# A nanobody against a DUF4174 domain-containing protein

The target was a DUF4174 domain-containing protein from Bacteroidota: MNYLKKILFALPLFGALLGSAQDLSKHKWENRLILLITDDENNSTFKSQIVEFRKDLTGLNERKLIIYQVMPGEYKTGLNGETKIKSSRLYKDYKKSDAGFEVVLLGLDGGVKLQQNELLSLEKLYATIDAMPMRRREIERK

The starting nanobody, numbered sequentially along its chain, was: DVQLQESGGGLVQAGGSLRLSCAASGSTSNINIMGWWRQAPGKEREFVARINNDRTTKLADSVKGRFTISIDSAENTLALQMNRLKPEDTAVYYCFAQGVLEYWGQGTQVTVSS

A model of the two together, with the target as the first chain:
């Protein structure tokens, strides 16, 4: 009985990690990710965040960023929201506050590097990424 | 913006080969990844192959050893060489381009007859 309970607790953690990792696993060690998490596509901070990132597509692409727009029952890929996938998994795994909007930065290793519910400026985003050791190595090698 | 146009689809016998092309036009400087997805009737769209700007490639397990992906950067043209085709390769093949923005072509039909 006690051994079964320990095994069952471990299995849900592995399942949850594999679920989110499988949706995003193709990006590990190739791209950094931004999750724009919104409860409503008409949220004003979410819309402003899209506008902020469109100011410098080149700078975002140089940092290997891929954008996901995440809603409770679906997510869209790209800053232009081109492809829609029905899933609640990313929202459940990454939404931490009850605010209507959150932005999450995932590093190359898939770990959360920044998470906030106010607009993320390009300046703060670049300062955060450019301080990472792997980013400094990218600049030196390229 | 970016426009993607696929070509090279068609009907081919099992064991045969096809070469798909995807011409990219427009503001292509912000594309980091190009690739191919496919959708068979009644199935969800599935990954086939992608190539990064650094020429690193990834192929789906189902096509490894048979398909090759490449870019002709002089013409902004993505290619998918498909060898030893099987009836289960029958699908609409979509070109995609990805960076911060994501773009898709209209698709090209590949039909492999037994």
């Amino acid at each position: 009985m006690n051994y079964l309970k320990k095994i069952l607790f471990a299995l849900p953690l592995f399942g949850a990690l594999l679920g989110s990792a499988q949706d995003l696993s193709k990006h590990k060690w190739e791209n950094r990710l931004i999750l724009l998490i919104t409860d409503d596509e008409n949220n004003s901070t979410f819309k402003s965040q899209i506008v902020e990132f469109r100011k410098d597509l080149t700078g975002l692409n140089e940092r290997k960023l891929i954008i996901y727009q995440v809603m409770p029952g679906e997510y869209k890929t790209g800053l232009n929201g081109e492809t829609k996938i029905k899933s609640s998994r990313l929202y459940k795994d990454y939404k931490k506050s009850d605010a209507g909007f959150e932005v999450v930065l995932l590093g190359l290793d898939g770990g959360v590097k920044l998470q906030q519910n106010e607009l993320l400026s390009l300046e703060k985003l670049y300062a955060t990424i450019d301080a990472m050791p792997m980013r400094r190595r990218e600049i030196e090698r390229k | 913006d970016v426009q993607l146009q696929e070509s090279g689809g068609g009907l081919v016998q099992a064991g045969g080969s096809l070469r798909l092309s995807c011409a990219a036009s427009g503001s292509t400087s912000n594309i980091n990844i190009m690739g191919w997805w496919r959708q068979a009737p009644g199935k969800e769209r599935e990954f086939v192959a992608r190539i990064n700007n650094d020429r690193t490639t990834k192929l789906a397990d189902s096509v490894k050893g048979r398909f090759t992906i490449s870019i002709d950067s002089a013409e902004n043209t993505l290619a998918l060489q498909m060898n030893r085709l099987k009836p289960e390769d029958t699908a609409v093949y979509y070109c995609f381009a990805q960076g911060v923005l994501e773009y898709w072509g209209q698709g090209t039909q590949v039909t492999v007859s037994s």

Every structure and binding effect here came from computer prediction, not measurement.

## R to M at position 50, L to E at position 101

We began with swaps in CDR2 and CDR3, and predicted binding was reduced. The binder's R50 had formed a salt bridge with target E30, which neutral M50 could only rest against. Binder E101 paired with target R54 but gave up leucine's contacts with target L57 and L79. The pose shifted, and the start remained the running best.

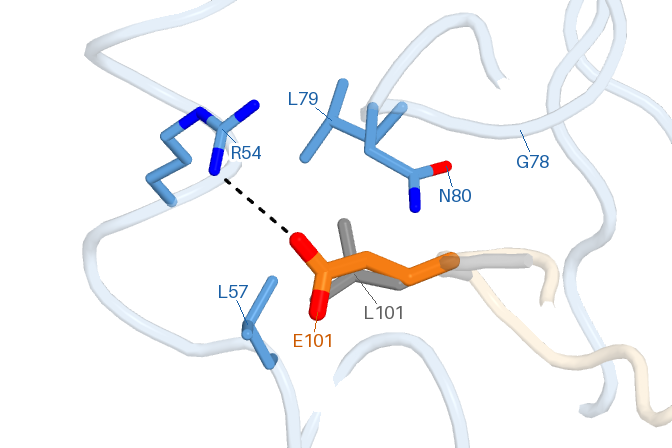
L to E at position 101 near target R54, L57 and N80, with the old side chain gray, the new one orange and target residues blue. The close-ups each come from a single predicted structure, whose polar contacts are dashed; the text counts only contacts that most of the models share.

## N to W at position 32, Q to E at position 98

These swaps, in CDR1 and CDR3, gave a far poorer predicted binder. The binder's N32 had hydrogen-bonded to target N61, and its Q98 had leaned on target I66. No reliable structure emerged to show what replaced those contacts, so the start stayed.

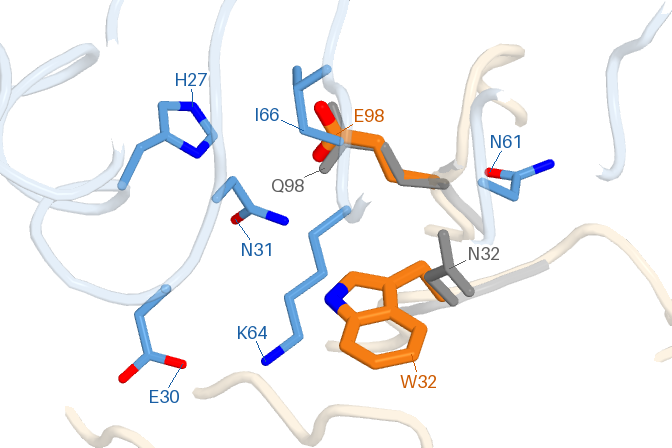
N to W at position 32 and Q to E at position 98, with target H27, N61 and I66.

## N to G at position 30, E to G at position 102

With these glycines in CDR1 and CDR3, predicted binding was improved. Binder position 30 lost its hydrogen bonds to target T58 and N61. Position 102 lost those to target T77 and T83, keeping its backbone bond to N80.

So where was the gain? Binder I31, N32 and I33 made new contacts with target N61, L65 and I66, respectively. Perhaps removing the side chains let the loops settle closer. This design became the running best.

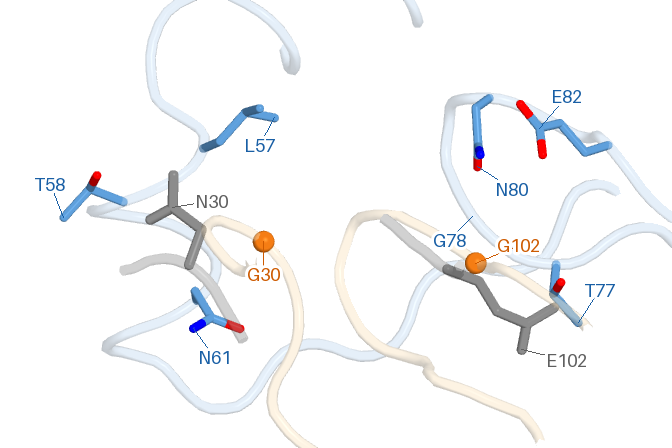
N to G at position 30 and E to G at position 102, with target T58, N61, T77 and N80.

## G to N at position 30, L to G at position 101

Restoring the CDR1 asparagine while trimming CDR3 was expected to reduce affinity. Binder N30 only grazed target N61, as glycine had. Binder G101 lacked the side chain that had rested on target N80, and neighbouring G102 lost its bond to that residue. We set this design aside.

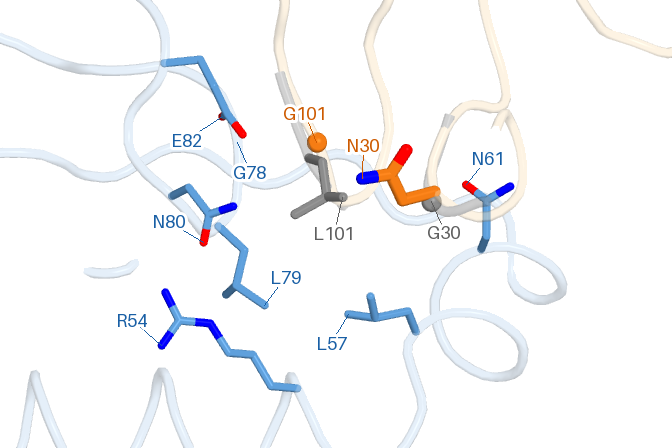
G to N at position 30 and L to G at position 101, with target N61, G78 and N80.

## N to L at position 32, L to P at position 101

Predicted binding was much weaker with this CDR1 and CDR3 pair, and its placement was uncertain. Leucine could not supply binder N32's hydrogen bonds to target N31, N61 and L65, while proline may have constrained the loop beside target N80. Neither swap was kept.

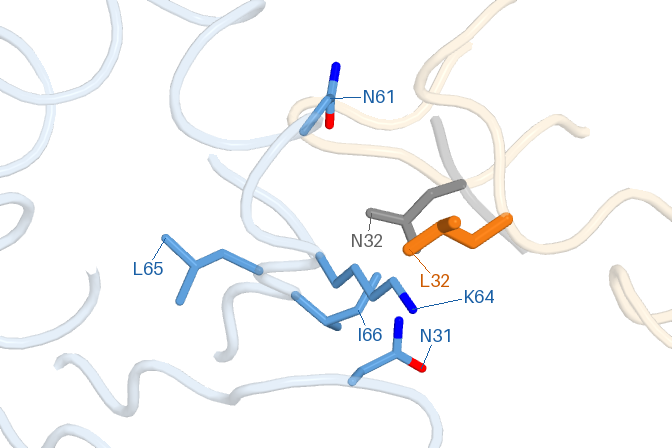
N to L at position 32, with target N31, N61 and L65.

## N to T at position 32, K to G at position 58

Here, with swaps in CDR1 and CDR2, predicted binding was essentially unchanged. Binder T32 kept only the bond to target N31, and G58 lost lysine's contact with target E30. In the shifted pose, binder E44 reached target K86 and binder L101 reached target L79, possibly compensating. The running best stood.

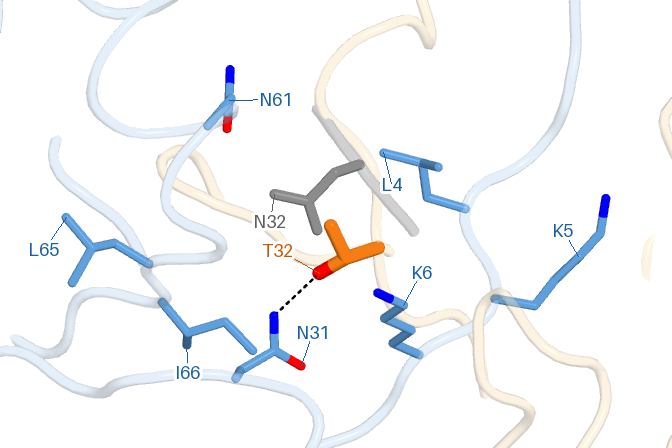
N to T at position 32, with target N31, N61 and L65.

## N to W at position 32, D to R at position 54

This CDR1 and CDR2 combination was expected to enhance affinity. Binder W32 traded hydrogen bonds for a broad ring lying against target N31, K64 and I66. Binder D54 had sat near the like-charged target E30; arginine turned that repulsion into a salt bridge, although it approached positive target K64. Binder V100 also gained a backbone bond to target L65. Either swap could have helped, and both entered the running best.

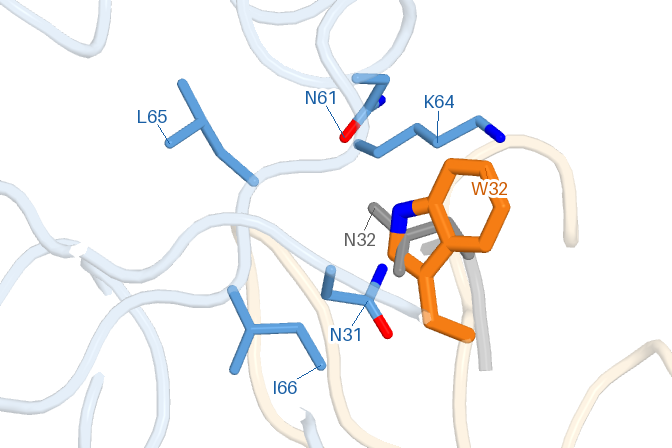
N to W at position 32, with target N31, K64 and I66.

## Q to L at position 98, G to I at position 99

Together, these CDR3 swaps were predicted to destabilize the complex severely. Binder Q98 had hydrogen-bonded to target Y68, which leucine could not do. Binder G99 had paired backbones with target I67, where a branched side chain may not have fitted. The model found no convincing arrangement, and we moved on without them.

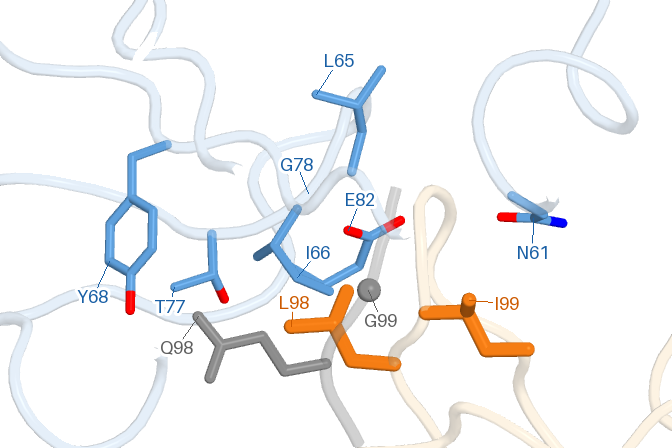
Q to L at position 98 and G to I at position 99, with target I66, Y68 and T77.

## R to K at position 54, G to E at position 102

These CDR2 and CDR3 swaps left predicted binding greatly reduced. Binder K54 still touched target E30, but without the salt bridge. Binder E102 regained hydrogen bonds to target T77 and T83, yet binder Q98 and G99 lost theirs to target Y68 and I67. A local gain had apparently come at the neighbours' expense. The running best held.

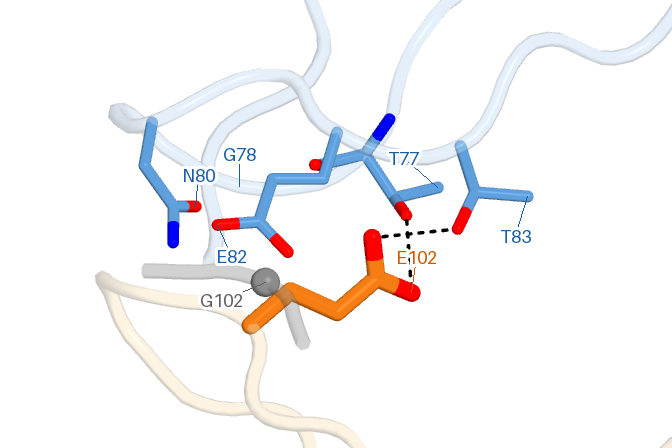
G to E at position 102, with target T77, N80 and T83.

## Q to N at position 98, G to L at position 102

This design, altered twice in CDR3, was a much poorer predicted binder and was dropped. Binder N98 may have been too short to reach target Y68, and L102 added bulk beside target N80. Without a dependable structure, those remained guesses.

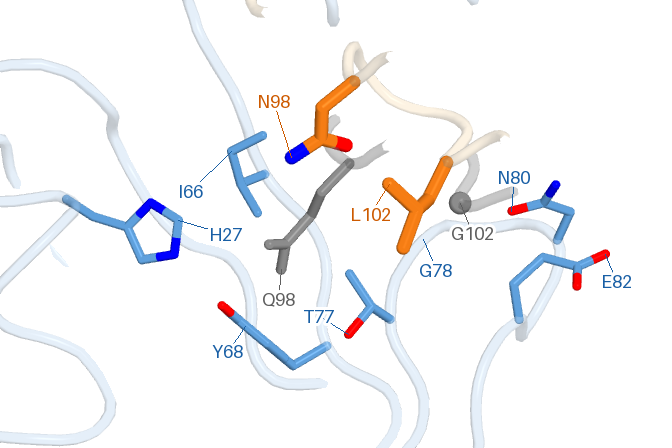
Q to N at position 98 and G to L at position 102, with target Y68, T77 and N80.

## Q to R at position 98, G to K at position 99

Putting these positive charges into CDR3 made predicted binding far weaker. Binder R98 found a salt bridge with target E82 but lost the bond to target Y68. Binder K99 rested on target N61 instead of pairing with the I67 backbone. The pose moved, and neither swap was retained.

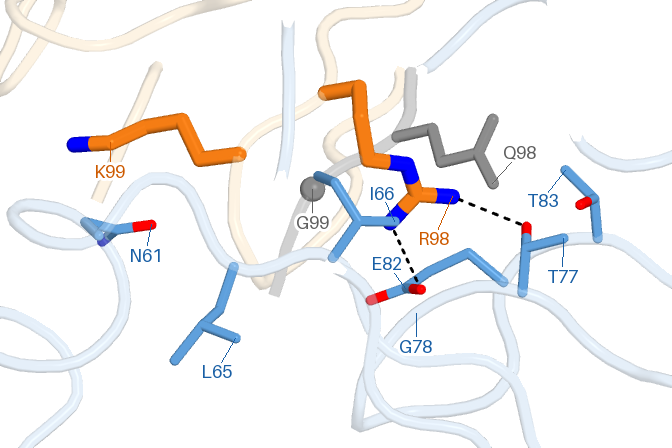
Q to R at position 98 and G to K at position 99, with target N61, T77 and E82.

## R to F at position 50, L to V at position 101

These hydrophobic residues in CDR2 and CDR3 were expected to reduce affinity sharply. The binder shifted, with F50 leaving target K26 for L13 and F14. Binder V101 kept target L57 but exchanged N80 for L79, and binder I33 and Q98 both left target I66. The running best was unaffected.

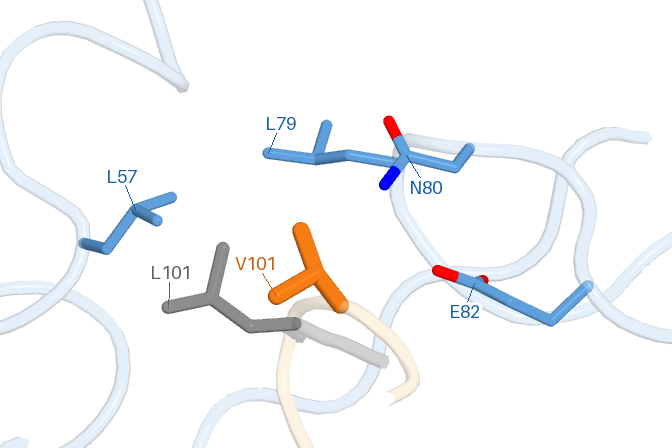
L to V at position 101, with the old binder laid onto the new pose, near target L57, L79 and N80.

## V to G at position 100, L to N at position 101

Predicted binding was heavily reduced by these CDR3 swaps, which we discarded. Binder V100 had nestled among target L60, N61, L65 and L79, with binder L101 against target L57. No trustworthy pose resulted, plausibly because glycine and asparagine left those leucines without hydrophobic partners.

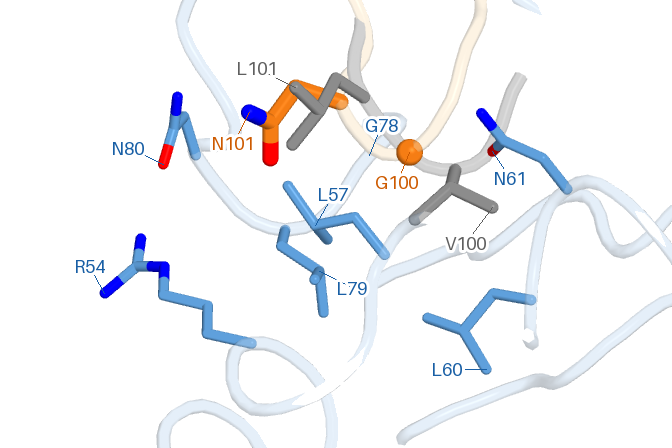
V to G at position 100 and L to N at position 101, with target L57, L60 and L79.

## R to W at position 50, Q to E at position 98

This CDR2 and CDR3 pair was predicted to stabilize the complex. Binder R50 had crowded target K26 with a like charge; W50 kept the contact without the repulsion. Binder E98 formed a salt bridge with that same lysine and hydrogen-bonded to target H27 and Y68. The swaps may therefore have cooperated, and this became the running best.

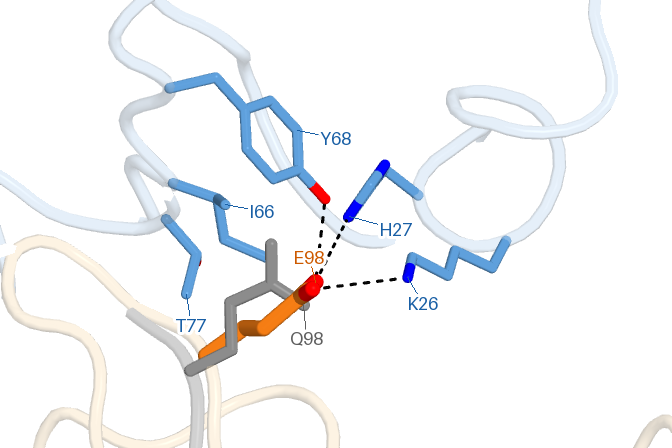
Q to E at position 98, with target K26, H27 and Y68.

## E to F at position 98, G to N at position 102

With these CDR3 swaps, predicted binding was considerably weaker. Binder F98 lay against target I66, Y68 and T77 but could make none of glutamate's polar bonds. Binder N102 added a bond to target T77, while binder V100 lost its backbone bond to target L65. We kept the running best.

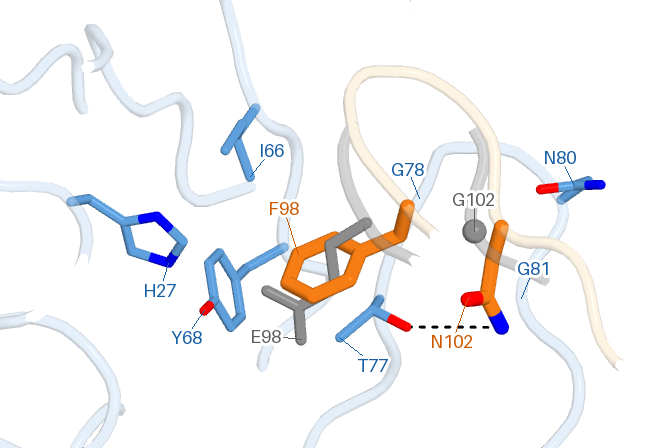
E to F at position 98 and G to N at position 102, with target H27, Y68 and T77.

## What the target wanted

The best design overall carried G30, W32, W50, R54, E98 and G102. It was a far better predicted binder than the start, with a confidently modelled interface.

Its sequence was: DVQLQESGGGLVQAGGSLRLSCAASGSTSGIWIMGWWRQAPGKEREFVAWINNRRTTKLADSVKGRFTISIDSAENTLALQMNRLKPEDTAVYYCFAEGVLGYWGQGTQVTVSS

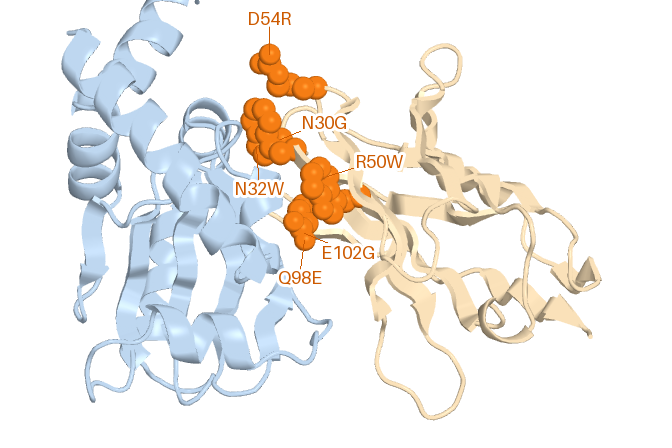
The whole final complex, with the target pale blue, the binder pale orange and side chains differing from the start as orange spheres.

Swaps always came in pairs, so preferences at single positions were inferences. Context mattered too: binder W32 and E98 fared badly together in the starting nanobody, yet both appeared in the best design.

In CDR3, the predictions favored hydrophobic V100 and L101 against the target's leucines, flanked by glycines at 99 and 102 whose backbones bonded to target I67 and N80. They favored matched charges, with binder E98 facing target K26 and binder R54 facing target E30. The binder's tryptophans covered target K64 and I66 from position 32, and K26 from position 50. Its framework residues W37, E44, R45 and W104 completed the interface around target T83, I85 and K86.

The predictions argued against adding side chains at binder positions 99 and 102, replacing V100 or L101, putting a hydrophobic or positive residue at 98, and leaving like charges opposite target K26 or E30.